# Nanobody designs against a Salinicoccus YueH-like protein

The starting design was a 112-residue nanobody (VHH) modelled against a mostly helical, acidic patch on a YueH-like protein from Salinicoccus. The target sequence may represent one domain of that protein. All structures and binding effects described here were computed, not measured.

Target: MLQIQTSINDARMPVFIFPHEERNTYIVSIPDMNFSLEYSRALTEADQAEEIVLHLFNVMDEAACEAVARDITRATSTK

Starting design: EVQLVESGGGLVQAGGSLRLSCVASGIIISDHYMAWYRQPPGNERDWVATIGRRRTLYADSVKGRFTVSRDNAKNTLYLQMNSLEPEDTATYYCWDSRTKIWGQGTLVTVSS

Predicted starting complex, target first:
């Protein structure tokens, strides 16, 4: 499990990232936003970022979506 | 002064095809996250699809039948609807994520 901090509306929030080895996915949780998403680890880093952005629009504006997606994909791209 | 104007709606028989247009003015949409929604008569507005810069996400009910595309030269978003079903009958709206502006909608009626 990875845990990172991201900034949403000037508040720092924990983001939990669970690699699901059997399904070859990441499961991302932002409990303070009541948000979760599962997406494929086989996607390129750019496509993973866009998958996250596409699902975040219902909870935050575009700039925030892009920033959060960048923080998450940066954390998962260490390998 | 920002406007989104949908067009292309009409009456079509089940199994038919229709292409909707959403023409933007007052903004350049080439890199915007934009969406199509629909509101069936007497129901809430339902999400249909969202186009990003690299990917397009579709509701399960329209996957494989609907395709979103963008023509940057015409500053226009399209919704190609194939294999239409009576359940697709709705007013279709486009939406821009950056301005949060909705279009006025275009009515699609699918007869059996």
């Amino acid at each position: 499990m990875l845990q990172i901090q991201t900034s949403i509306n000037d508040a720092r929030m924990p983001v939990f990232i669970f690699p699901h080895e059997e399904r070859n996915t990441y499961i991302v949780s932002i409990p303070d936003m009541n948000f979760s998403l599962e997406y494929s680890r086989a996607l390129t880093e750019a496509d993973q970022a866009e998958e996250i952005v596409l699902h975040l629009f219902n909870v935050m504006d575009e700039a925030a979506c892009e920033a959060v997606a960048r923080d998450i994909t940066r954390a998962t791209s260490t390998k | 002064e920002v406007q989104l104007v949908e067009s292309g709606g009409g009456l079509v028989q089940a199994g038919g095809s229709l292409r909707l247009s959403c023409v933007a003015s007052g903004i350049i949409i080439s890199d915007h996250y934009m969406a199509w929604y629909r509101q069936p008569p007497g129901n809430e507005r339902d999400w249909v699809a969202t186009i990003g810069r690299r990917r397009t996400l579709y509701a399960d009910s329209v996957k494989g039948r609907f395709t979103v595309s963008r023509d940057n030269a015409k500053n226009t978003l399209y919704l190609q609807m194939n294999s239409l079903e009576p359940e697709d009958t709705a007013t279709y709206y486009c939406w821009d994520s950056r301005t949060k502006i909705w279009g006025q909608g275009t009515l699609v009626t699918v007869s059996s």

Residues are numbered sequentially along each chain, not by an antibody scheme. In the starting model, the binder's Y33 in CDR1 lay against target E50, V53, L54, F57 and E62. In CDR2, binder R53, R54 and R55 each made a backbone hydrogen bond to target E50, and formed salt bridges with target E62 and E66, D47, and E51, respectively. Binder T50 and L57 rested on target L54, with L57 also reaching target H55. From CDR3, S97 touched target F57 and hydrogen-bonded to target E62, which also paired with binder R98.

Each edit was made to the binder and compared with the template, meaning the best design up to that point.

Design 1. T56S was evaluated for its predicted effect on binding, and the call was neutral. Neither threonine nor serine at this CDR2 position made lasting contact with the target, so the lost methyl group probably had no role at the interface. The template was unchanged.

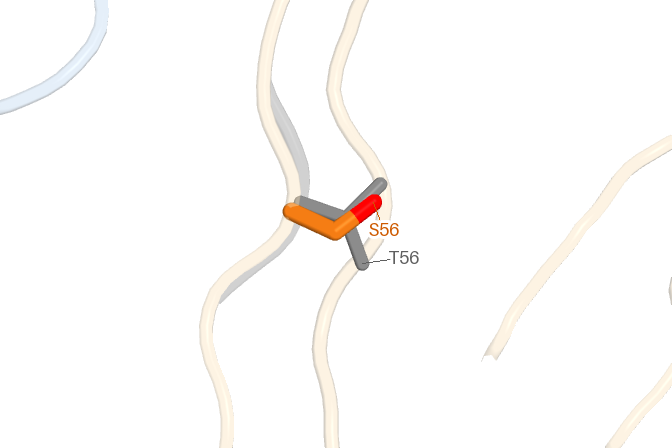
T56S, with no target residue near enough to draw; close-ups show the old side chain in gray, the new one in orange and target residues in blue. Dashes in these pictures mark polar contacts in a single prediction; a bond that most other predictions lack is treated as absent in the text.

Design 2. The change was M34L, and the binder's modelled hold on the target was tighter. This CDR1 residue stayed clear of the target both before and after, although binder R55 gained a contact with target L43. Leucine may have settled the neighboring loops differently, but the contacts did not establish a cause. M34L was carried into the template.

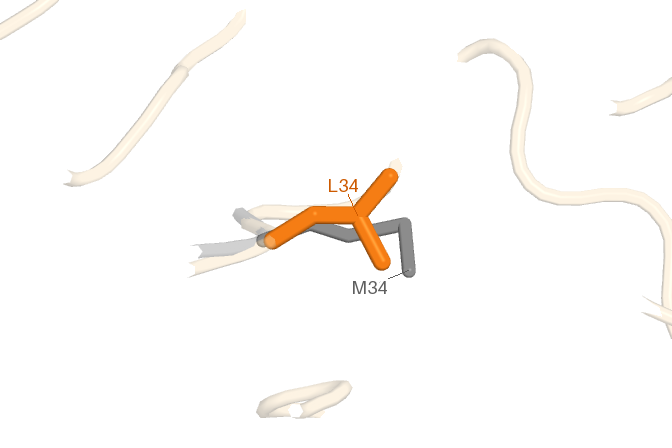
M34L, with no target residue within drawing range.

Design 3. Predicted affinity after G52E was sharply reduced. The CDR2 glycine had only grazed target E50 and L54, and the glutamate variant could not be placed reliably on the target. A side chain here probably crowded a close approach, and this one also brought negative charge toward an acid and a hydrophobic residue. Glycine was retained.

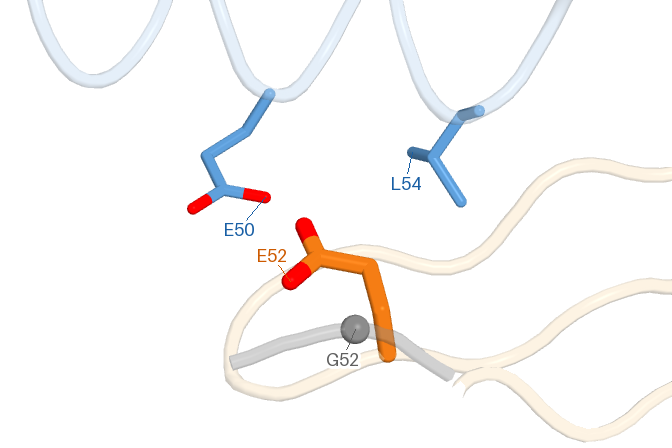
G52E beside target E50 and L54.

Design 4. Y33I appeared to impair binding in the model. In the template, this CDR1 tyrosine hydrogen-bonded to target E50 and lay against target E50, V53, L54, F57 and E62. Isoleucine kept L54, F57 and E62 but lost V53 and E50. Nearby contacts shifted too: binder T50 moved from target L54 to F57, binder W95 picked up target F57, and binder S97 lost its hydrogen bond to target E62. The shorter side chain seemed unable to span the surface that the ring had covered, and the edit was dropped.

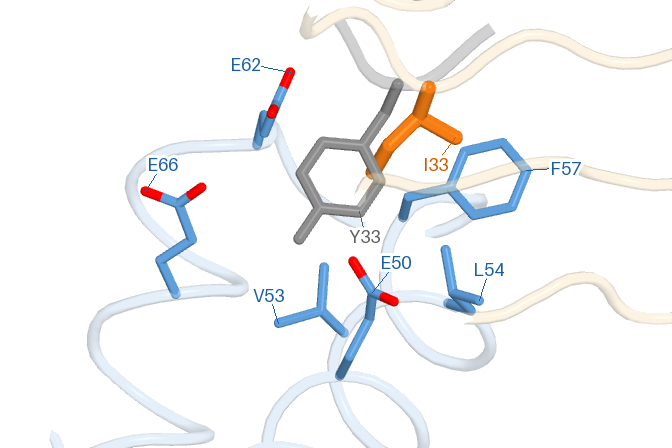
Y33I with target E50, V53, L54, F57, E62 and E66.

Design 5. Y33W was assessed next, and the predicted effect on binding was unfavorable. The tyrosine's contacts, running from target E50 to E62, gave way to an uncertain placement of the binder. An aromatic ring alone was evidently not enough, perhaps because tryptophan is wider and presents its polar group in a different place. The template kept Y33.

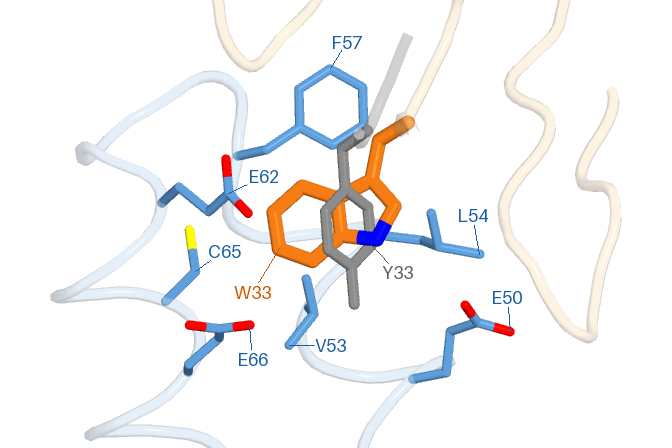
Y33W among target E50, V53, L54, F57, E62, C65 and E66.

Design 6. With R53K, the computed hold on the target was neither tighter nor looser to any clear degree. The CDR2 arginine had formed salt bridges with target E62 and E66. Lysine kept the one to E66, along with the backbone hydrogen bond to target E50. The bridge to E62 therefore seemed to add little, as is common for charge pairs exposed to water. The edit was not adopted.

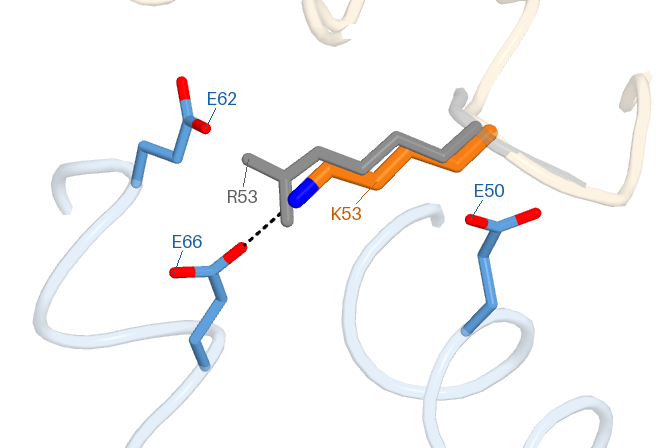
R53K with target E50, E62 and E66.

Design 7. Affinity after G52K was predicted to be greatly reduced. Where glycine had brushed target E50 and L54, lysine left no dependable model of the complex. A positive charge might seem suited to E50, but both charges had now fared badly here. That pointed to a lack of room, or the cost of burying any charge beside target L54. The template stood.

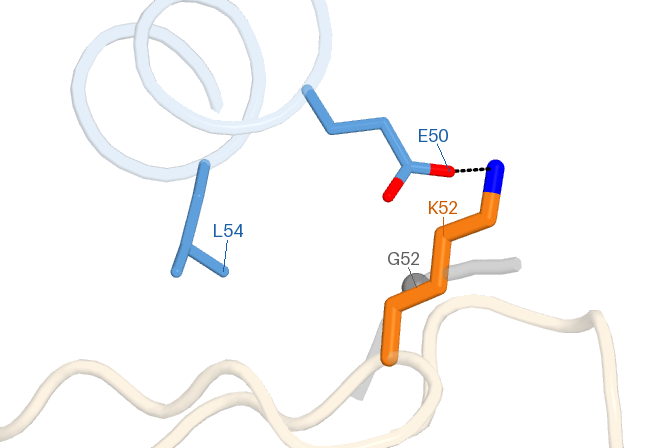
G52K next to target E50 and L54.

Design 8. Y33M appeared to impair modelled binding severely, and no trustworthy bound arrangement emerged. Methionine is long and hydrophobic, but it is flexible and lacks a hydroxyl. It probably could not replace a rigid ring lying across target V53, L54 and F57 while reaching target E50. The edit was discarded.

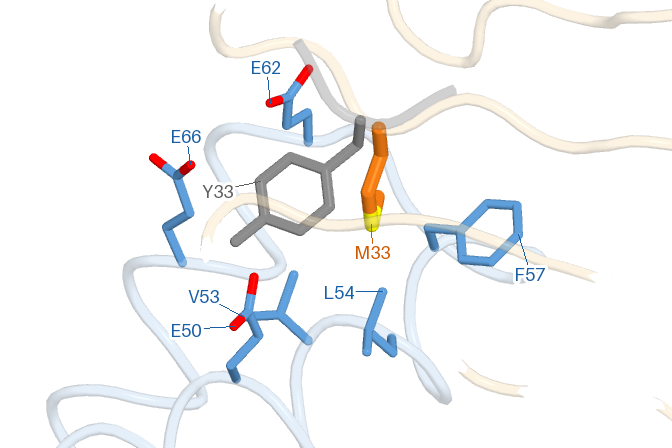
Y33M with target E50, V53, L54, F57, E62 and E66.

Design 9. R54P was evaluated, and the prediction for binding was strongly unfavorable. This CDR2 arginine had touched target A46 and E50, paired with target D47 and made a backbone hydrogen bond to E50. The proline variant had no convincing position on the target. Proline removes both the charge and the backbone NH and also constrains the loop, and any of these could have been responsible. Binder R54 stayed.

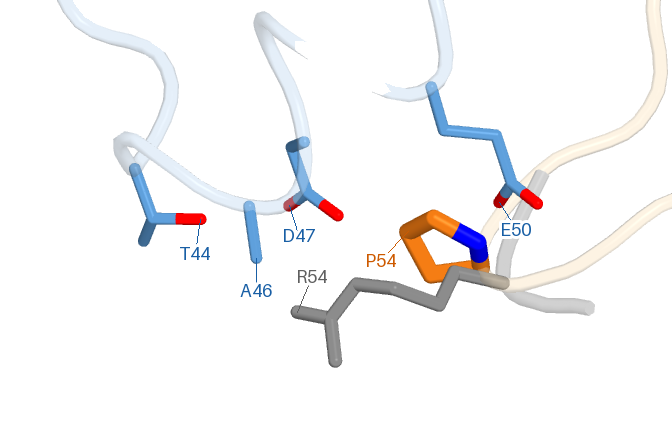
R54P laid onto the earlier design's pose, with target T44, A46, D47 and E50.

Design 10. The change was Y33L, and the predicted hold was much looser. The tyrosine's spread of contacts was replaced by a complex too uncertain to interpret. Taken with isoleucine, methionine and tryptophan, this suggested that the site suited tyrosine's particular length, flat shape and polar tip more than hydrophobicity in general. The contacts did not explain why leucine fared worse than isoleucine. Y33 remained in the template.

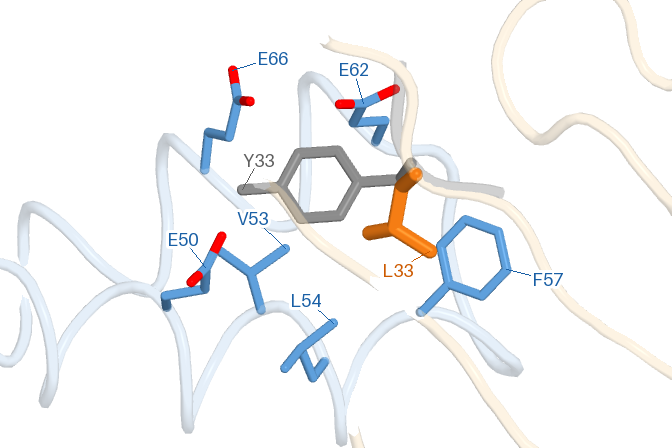
Y33L facing target E50, V53, L54, F57, E62 and E66.

Design 11. Computed affinity after L57F was reduced. The binder's CDR2 leucine had nestled against target L54 and H55, whereas the phenylalanine variant could not be positioned with confidence. The larger, flat ring may have fitted poorly against this part of the helix. Leucine was kept.

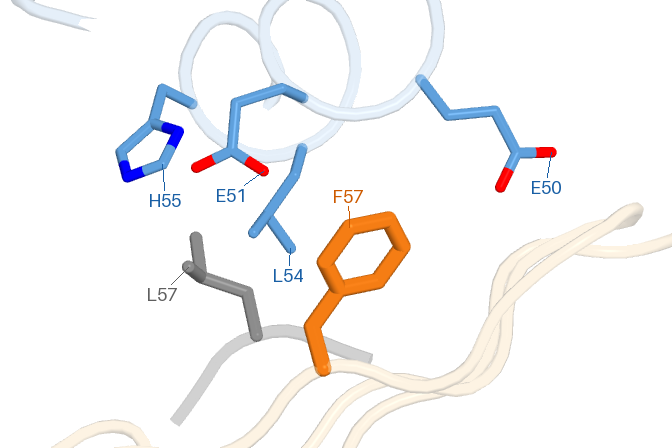
Binder L57F with target E50, E51, L54 and H55.

Design 12. D31S appeared to have little or no effect on predicted binding. Removing a negative charge could in principle help against an acidic target, but neither residue at this CDR1 position engaged it consistently. The charge was probably too far away to matter, and the template did not change.

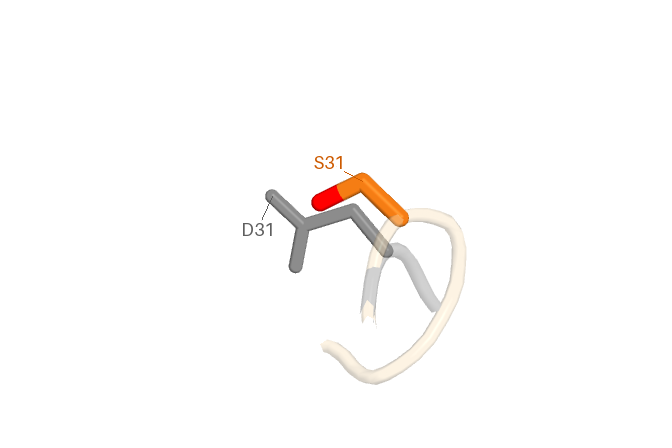
D31S, with no target residue close enough to show.

Design 13. G52W was evaluated for its effect on modelled binding, and the call was unfavorable. Unlike glycine, tryptophan made substantial contact with target E50, V53 and F57, and binder R53 and R55 gained salt bridges to target E50. However, binder Y33 no longer lay against E50, binder T50 lost target L54, and binder R53 lost its backbone hydrogen bond. The ring seemed to make room by displacing its neighbors, which fitted the view that this position had little space. G52 was kept.

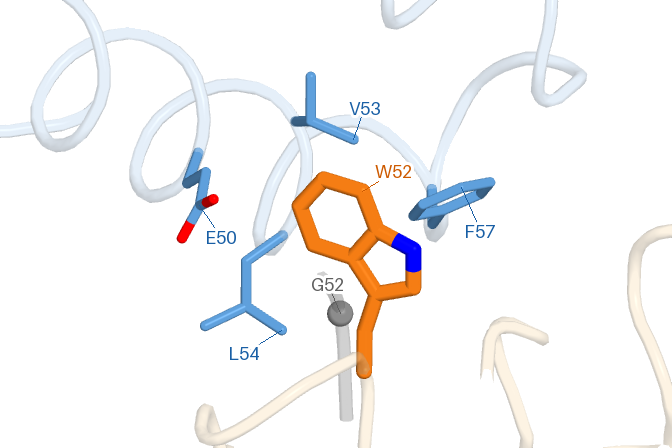
G52W against target E50, V53, L54 and F57.

Design 14. The change was S97W, and the expected hold on the target was tighter. The CDR3 serine had touched target F57 and hydrogen-bonded to target E62. Tryptophan gave up that bond but spread across target V53, F57, N58, D61, E62 and C65. Binder A35, T50 and the framework residue W47 also closed around target F57. In exchange, binder Y33 lost target F57, binder R53 lost its salt bridge to target E62, and binder R54 lost its side contact with target A46. The broad ring probably filled space that serine had left open, burying enough surface to outweigh those losses. S97W joined M34L in the template.

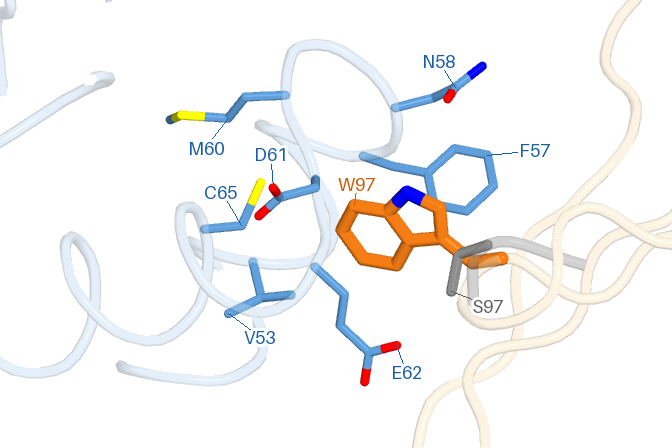
S97W with target V53, F57, N58, M60, D61, E62 and C65.

Design 15. Predicted affinity after R53P was improved. By this stage, the CDR2 arginine's only steady contact was its backbone hydrogen bond to target E50. Proline merely skimmed E50, and binder Y33 also lost its hydrogen bond to that residue, so the contacts did not account for the gain. Proline may have stiffened the loop in a useful shape at a position whose side chain, as R53K had hinted, contributed little. R53P was carried forward.

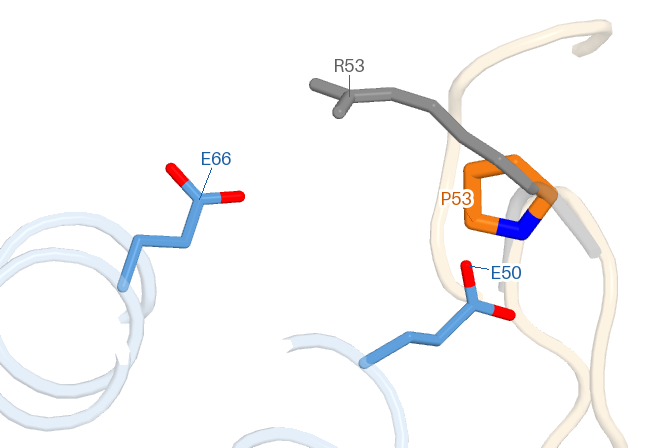
R53P near target E50 and E66.

Design 16. W95K appeared to weaken binding in the prediction. The CDR3 tryptophan had rested against target F57 and N58, while lysine made no persistent contact. Binder A35 and W47 also lost target F57, and binder W97 lost target V53, although binder Y33 regained target F57. W95 probably supported the hydrophobic enclosure around F57, a role for which a flexible, charged side chain is poorly suited. The edit was not kept.

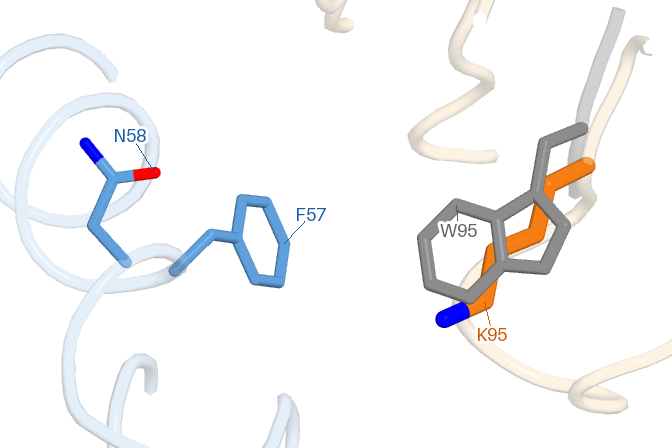
W95K beside target F57 and N58.

The best design overall was design 15, carrying M34L/R53P/S97W. It was predicted to bind far better than the starting design, though its interface was modelled with only moderate confidence.

Final design: EVQLVESGGGLVQAGGSLRLSCVASGIIISDHYLAWYRQPPGNERDWVATIGPRRTLYADSVKGRFTVSRDNAKNTLYLQMNSLEPEDTATYYCWDWRTKIWGQGTLVTVSS

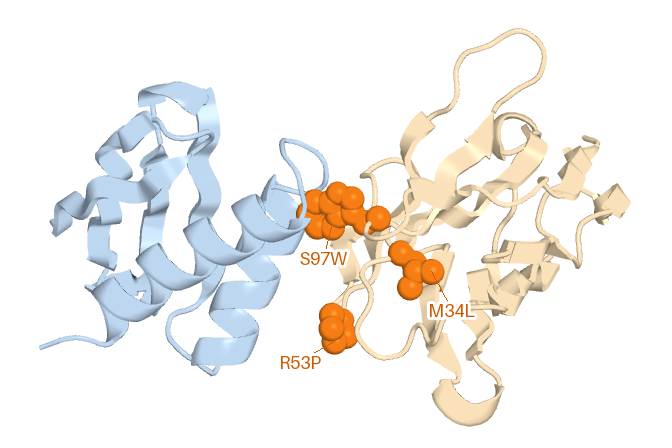
The final complex, with the target in pale blue, the binder in pale orange and the side chains that differ from the start as orange spheres.

For this target, the predictions favored a hydrophobic center bordered by positive charge. Target F57 was surrounded by binder A35, W47, T50, W95 and W97, with large aromatic side chains preferred at 95 and 97. Target L54 was covered by binder Y33, T50 and L57. Tyrosine outperformed every alternative tried at binder position 33, and leucine outperformed phenylalanine at 57. Around this center, binder R54 paired with target D47 and E50, R55 with target E51, and R98 with target E62, although only R54 among these was tested by an edit.

The predictions also favored glycine at binder position 52, proline at 53 and leucine at 34, the last two for reasons the contacts left unclear. Serine at 31 or 56 made little difference. The edits to avoid were those that put bulk or charge at 52, proline at 54, or lysine in place of the ring at 95.